Reshaping a nanobody against ribonuclease Sa3

The surface we are looking at is a patch of loops on guanyl-specific ribonuclease Sa3, a bacterial enzyme that cuts RNA. It mixes aromatic rings, charged side chains and exposed backbone, and our binder, a nanobody, lies across it. All the structures and verdicts here come from computation, and none has been checked by experiment.

Here is the target: MGTVRESRLPVEARRTLVLIDKGGPFPYAKDGVVFGNFEGHLPKHRRGYYHEYTVSTPGSHDRGARRMVTGQGGEIYYTDDHYNSFRAVLR

And here is the starting nanobody: QVQLVESGGGLVQAGASLRLSCAASGSISSYFIVAMGWYRQAPGKQRELVAAINSLGPIINYADSVKGRFTISRDRAKNMVYLQMNSLKPEDTAVYYCNFAKSGYSSDDESWGQGTQVTVSS

Predicted structure:
């Protein structure tokens, strides 16, 4: 799995991290829901280990394809292709 | 296919309370719904999330502007979601929309209601 430093993330992704650290408020009803990891792109864990959050895409009419996924161990993953691939976020 | 119907809106004075209800009907399994929420849209503004609840966890998300005044709740067995709105302000004037979100695999599946108008006069 590739990596990306937090400072290299798009500004919208860094804003989402701020909201995650604060515990909200989040802009979408699905923000904070369990991410199932059904395709196994992330390390395997029990249901409820991962949570997902929307990263706003400027000019998008919907939630877009960008997401932040957090794990209970403090892991952070970023996708910009609607869960097809992830990079681990280094803080 | 699921249909959502909001109710409980109206014209009230500042400081009053309203309770919004959202009823879901149609081909829906409640254990596939991962989030429910209320959005609002004031004239000339973008739709914003007001409150949301995760179906599998106790996570409740409130906009800062309504925190402490509004309470979201659900009845899982009846596929209902409610928004208790206390201490209403003119700034709360908007069309309020209910949203049910299913788990997604390649795209988000969300259902929206037609909306209910809330008008708060000063």
């Amino acid at each position: 799995m590739g990596t990306v430093r937090e400072s290299r993330l798009p500004v919208e992704a860094r804003r989402t991290l701020v909201l995650i650290d604060k515990g909200g408020p989040f802009p979408y009803a699905k923000d904070g829901v369990v991410f199932g990891n059904f395709e196994g792109h992330l390390p395997k864990h029990r249901r409820g280990y991962y949570h997902e959050y929307t990263v706003s895409t400027p000019g998008s009419h919907d939630r877009g394809a960008r997401r932040m996924v957090t794990g209970q161990g403090g892991e952070i993953y970023y996708t910009d292709d609607h869960y097809n691939s992830f990079r681990a976020v280094l803080r | 296919q699921v249909q959502l119907v909001e109710s409980g809106g109206g014209l009230v004075q500042a400081g009053a309370s309203l309770r919004l209800s959202c009823a879901a009907s149609g081909s829906i399994s409640s254990y596939f719904i991962v989030a429910m929420g209320w959005y609002r849209q004031a004239p000339g503004k973008q739709r914003e999330l007001v409150a949301a609840i995760n179906s599998l966890g106790p996570i409740i998300n409130y906009a800062d502007s309504v925190k402490g005044r509004f309470t979201i709740s659900r009845d899982r067995a009846k596929n209902m979601v409610y928004l208790q709105m206390n201490s209403l302000k003119p700034e709360d004037t908007a069309v309020y929309y209910c949203n049910f979100a299913k788990s997604g695999y390649s795209s988000d599946d969300e259902s929206w209601g037609q909306g209910t108008q809330v008008t708060v006069s000063s």

We number sequentially along each chain, without an antibody numbering scheme. At the outset, the binder's framework, CDR1 and CDR2 cover the target loop running from P25 to V33, while CDR3 meets target K30, R63 and R67. Each step modifies the best design so far, the incumbent, and is judged against it.

Step 1. We begin with E110G in CDR3, where the glutamate only grazes target K30 and R63. Taken alone, this variant may well bind less tightly than the incumbent, by the prediction. It finds no reliable placement on the target. Perhaps an acid helps near these basic residues even without close contact, or glycine loosens the loop.

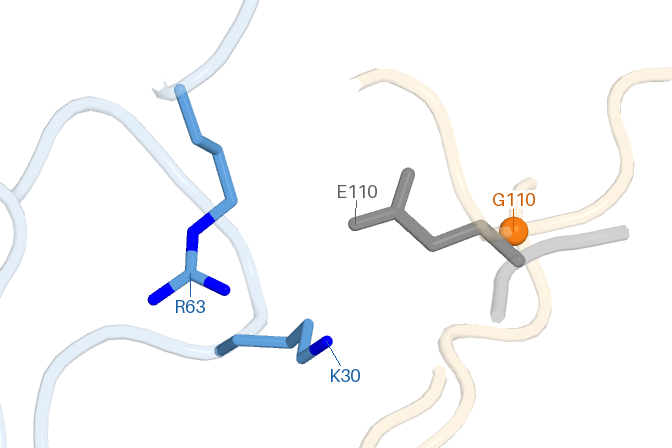
E110G beside target K30 and R63, with the old side chain gray, the new one orange and target residues blue. The close-ups each come from a single predicted structure, whose polar contacts are dashed; the description keeps to bonds found in a majority of the models.

Step 2. Next is L56W in CDR2, at a leucine that brushes target R47. Binding under L56W is predicted to be impaired, and the complex cannot be modelled with confidence. The large ring may be hard to accommodate, though so faint a contact explains little.

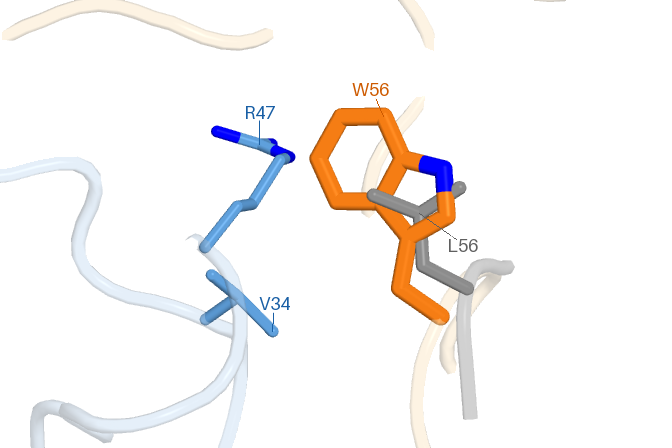
L56W with target V34 and R47.

Step 3. Now take S107R in CDR3, where serine makes glancing contact with target H82. With S107R in place, the target is predicted to be engaged better, and this becomes the incumbent. The arginine forms a salt bridge with target D62 and rests against H82. Binder V34, G104 and D109 also gain contacts with target K30. A long, positive side chain apparently reaches an acid that serine cannot, and may steady the loop.

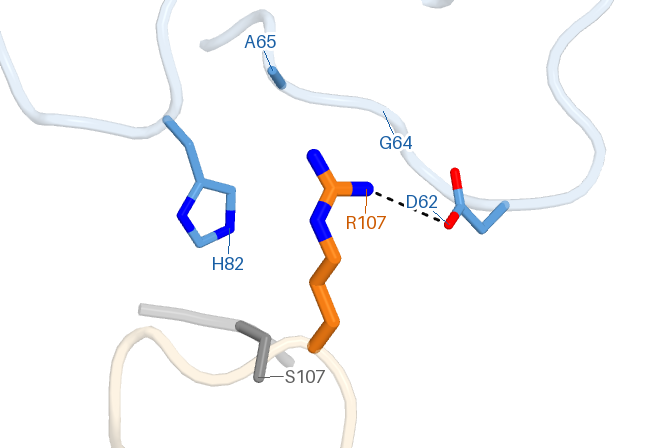
S107R among target D62, G64, A65 and H82.

Step 4. G104Y replaces a CDR3 glycine whose backbone hydrogen-bonds to target K30. This variant may well bind far less tightly, the calculation suggests, and no dependable arrangement emerges. The loop probably needs glycine's small size or backbone freedom to present that bond.

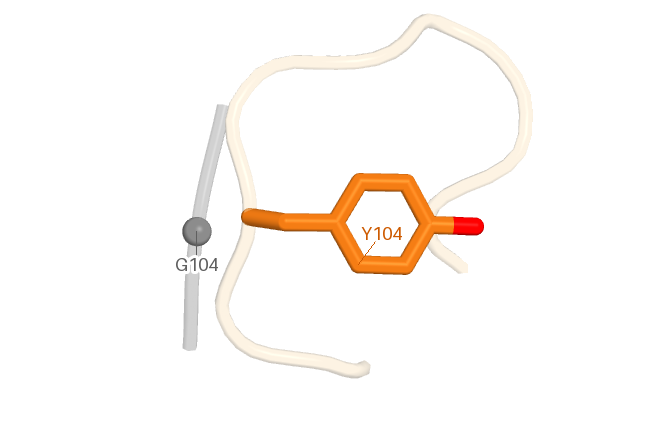
G104Y, with no target residue close enough to draw.

Step 5. K102F changes another CDR3 residue that holds target K30 through its backbone. Binding under K102F is computed to be impaired. Yet the hydrogen bond survives, so the contacts do not account for the loss.

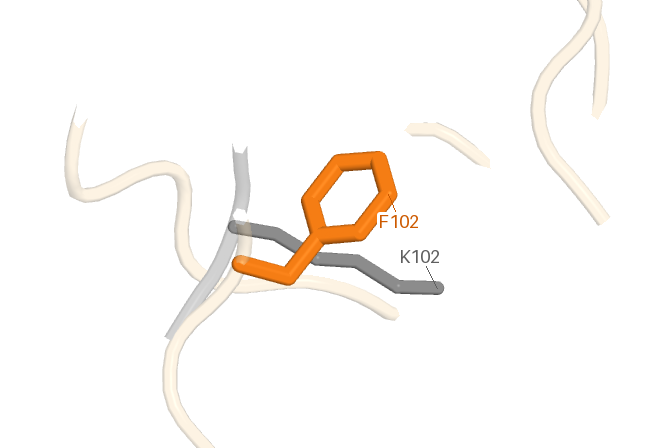
K102F, with no target residue within drawing range.

Step 6. We turn to Y105L in CDR3. The incumbent's tyrosine lies against target F35, F38 and Y83, and hydrogen-bonds to the backbone of F38, while its own backbone bonds to H82. With leucine in place, predicted engagement is far worse, and the binder's position becomes uncertain. Leucine is shorter and has no polar tip, so hydrophobicity alone seems insufficient here.

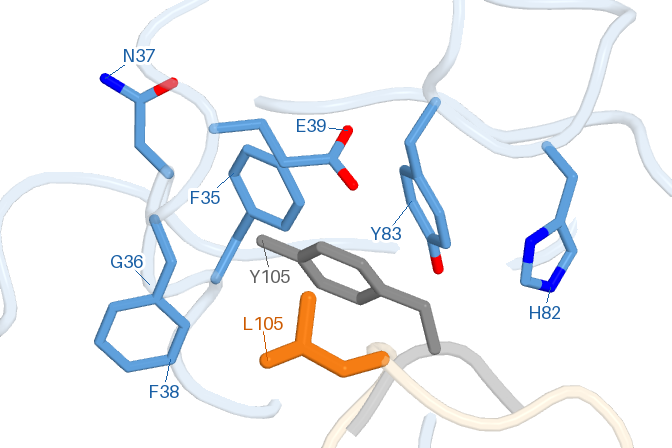
Y105L near target F35, F38, H82 and Y83.

Step 7. A101G/K102S/R107T/D109G alters CDR3 in several places. Binder A101 touches target K30, K102 and D109 bond to that lysine, and R107 meets D62 and H82. Taken together, these replacements may well bind far less tightly in the model, which offers no trustworthy complex. Removing the side chains behind two salt bridges is a plausible cause, but we cannot apportion the blame.

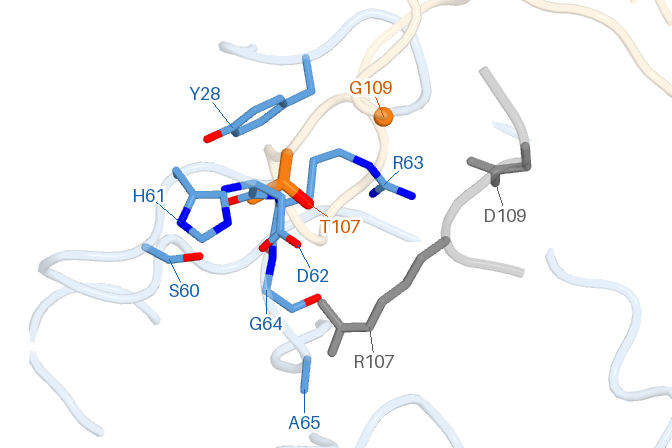
R107T and D109G, laid onto the incumbent's pose, near target Y28, D62 and R63.

Step 8. Y105D returns to the tyrosine lying among target F35, F38 and Y83. Binding under Y105D is expected to be impaired. Aspartate keeps the backbone bond to H82 and touches Y83, but loses both phenylalanines, and binder V34 slips off target K30. It is probably too short, and its charge may sit poorly near target E39.

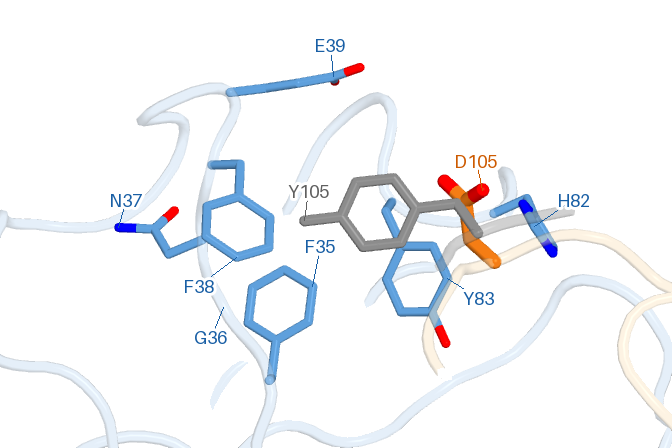
Y105D near target F35, F38, E39, H82 and Y83.

Step 9. R107E reverses the charge of the residue that pairs with target D62 and leans on H82. With glutamate in place, the target is predicted to be engaged worse. The new side chain does find partners, bridging to target R67 and hydrogen-bonding to H82. However, binder G104 and D109 lose target K30, and Y105 loses F38. The D62 pairing seems to hold the whole loop more favorably.

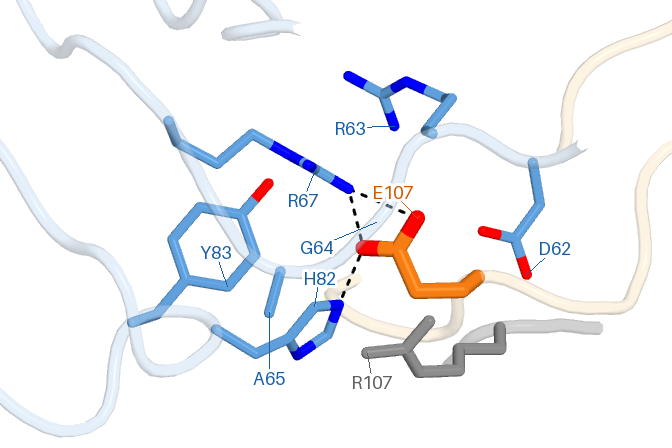
R107E with target D62, R67 and H82.

Step 10. Consider N61W/K102E/G104D/Y105T. Binder N61, in CDR2, contacts target P25 and F26; K102 and G104 bond to K30; and Y105 sits among the target's aromatic rings. This combination may well bind far less tightly, according to the prediction, and yields no credible docking. Several anchors change at once, so no single cause can be identified.

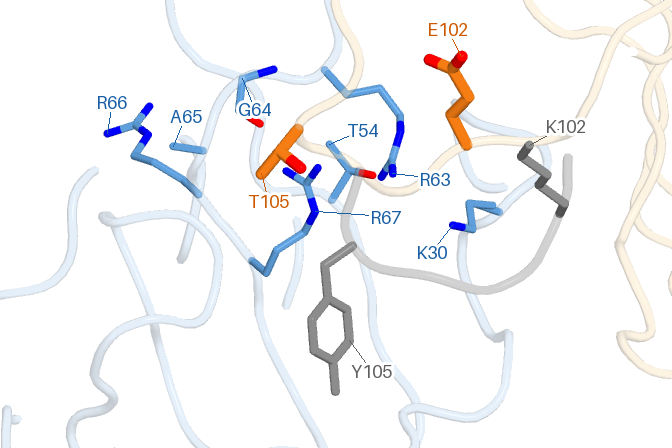
Y105T and K102E, superimposed on the incumbent's pose, with target K30, R63 and R67.

Step 11. N54Q lengthens by one carbon a CDR2 side chain that rests on target V33. Binding under N54Q is predicted to be greatly improved, and we have a new incumbent. Glutamine keeps the V33 contact and hydrogen-bonds to the backbone of target A29 and D31. The extra length likely brings the same amide group within reach of the loop's main chain.

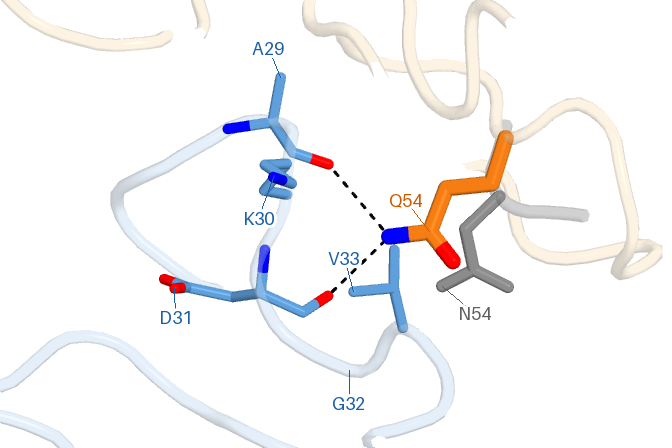
N54Q beside target A29, D31, G32 and V33.

Step 12. A101P replaces the CDR3 alanine that sits against target K30. With proline in place, modelled engagement is far worse, and the binder has no well-defined position. Proline restricts the backbone and may distort the stretch through which binder K102 and G104 hold that lysine.

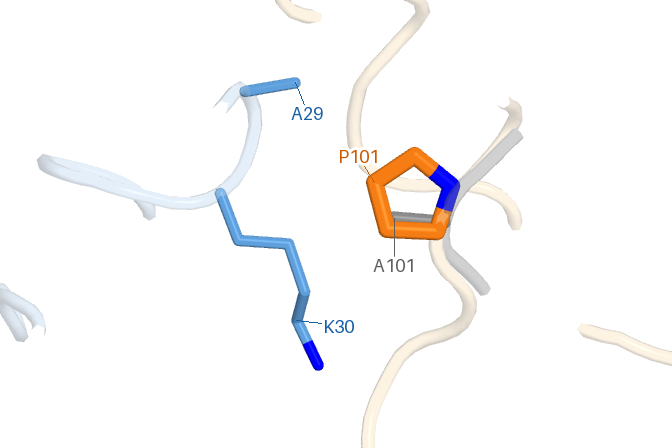
A101P next to target A29 and K30.

Step 13. In P58G/I60T/Y105R/S106G, the two CDR2 residues have no lasting target contact, and S106 only skims target H82. Binder Y105 lies against F35, F38 and Y83 and bonds to G36 and H82. This variant may well bind more tightly, the model indicates, and it becomes the incumbent. R105 forms a salt bridge with target E39, retains contact with Y83, and hydrogen-bonds to N84 and the backbone of H82 and Y83. The other three replacements gain no contacts. Meanwhile, binder Q54 loses its bonds to A29 and D31, and R107 no longer rests on H82. Arginine's reach and polar tip offer an attractive explanation, but that replacement is never tested alone.

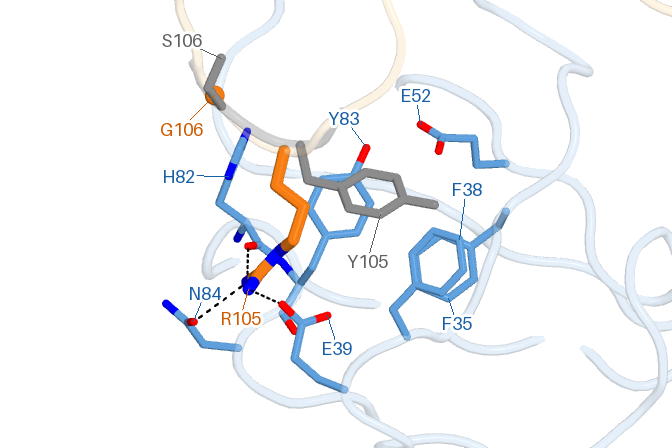
Y105R and S106G with target E39, H82, Y83 and N84.

Step 14. Next comes A35F/N61P/N99Y/E110D. Binder A35 and N99 lie at the fringe of target A29, N61 hydrogen-bonds to the backbone of F26, and E110 now bridges to R63. Binding under these replacements is predicted to be severely impaired, with no convincing complex. Crowding near A29, loss of the N61 amide and a shorter acid could each contribute.

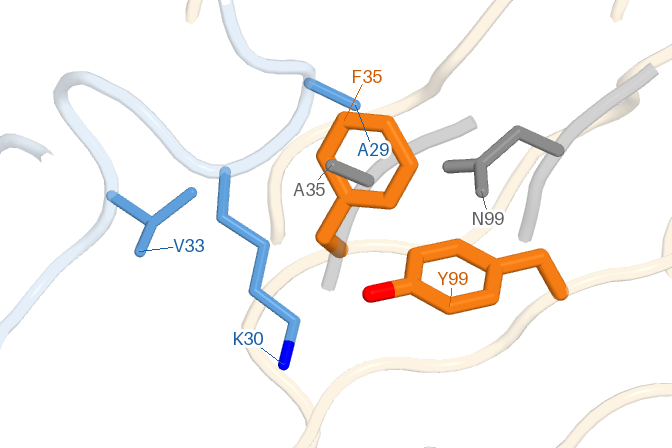
A35F and N99Y near target A29, K30 and V33.

Step 15. N99R changes only the CDR3 asparagine that lightly contacts target A29. With arginine in place, the target is expected to be engaged far worse. R99 finds no stable partner, binder Y39 stops resting against A29, and binder D109 loses its salt bridges to K30 and R63. A large, positive side chain probably disturbs the seating of this basic part of the target.

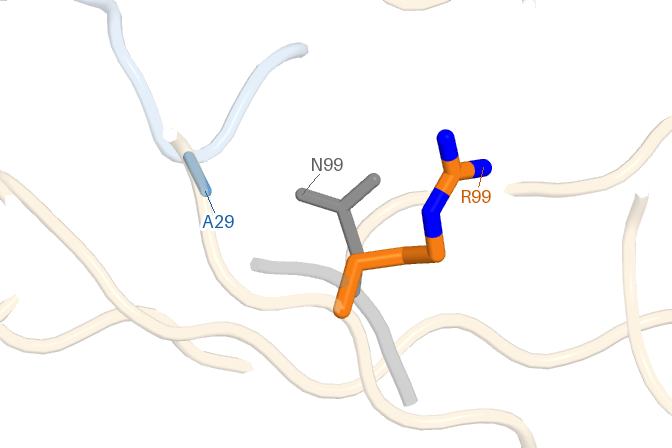
N99R beside target A29.

Step 16. Y31R replaces a CDR1 tyrosine with no persistent target contact. Taken alone, this variant may well bind about as tightly as the incumbent, in the prediction, so the incumbent stays. Arginine makes no lasting contact either, consistent with a position outside the interface.

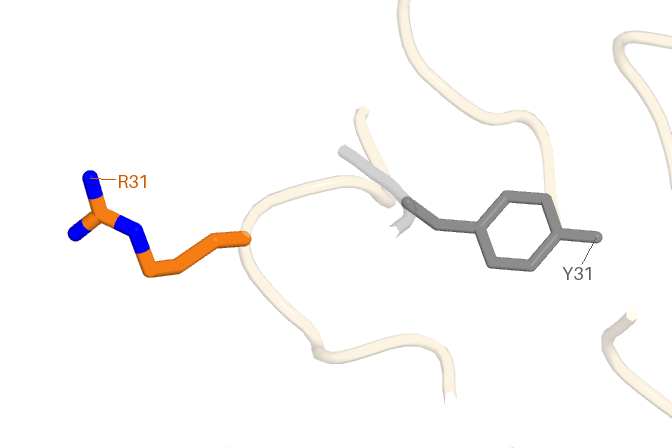
Y31R, with the old binder laid onto the new pose and no target residue near enough to draw.

The best design, then, comes from step 13 and carries N54Q/P58G/I60T/Y105R/S106G/S107R. Its interface is modelled with confidence, and it is predicted to bind far better than the starting nanobody.

Here is its sequence: QVQLVESGGGLVQAGASLRLSCAASGSISSYFIVAMGWYRQAPGKQRELVAAIQSLGGITNYADSVKGRFTISRDRAKNMVYLQMNSLKPEDTAVYYCNFAKSGRGRDDESWGQGTQVTVSS

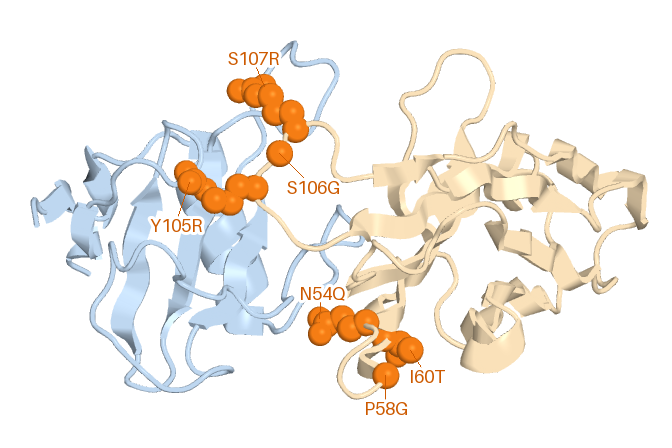
The whole final complex, with the target pale blue, the binder pale orange and side chains that differ from the start as orange spheres.

So what does this target want? Along its P25 to V33 loop, the predictions favor close packing from binder V34, Y39, L49 and A52, with polar groups that reach the target's backbone. Y39 bonds to A29, N61 to F26, and glutamine at 54, in the final model, to G32.

In CDR3, they favor keeping A101, K102 and G104 around target K30, with charges matched to their surroundings. That means acids at binder 109 and 110 facing K30 and R63, and arginine at 107 for D62. Position 105 suits a long side chain with a polar tip: tyrosine or, in the best combination, arginine reaching target E39.

They disfavor large side chains at binder 56, 99 and 104, proline at 101, phenylalanine at 102, leucine or aspartate at 105, glutamate in place of R107, and glycine at 110.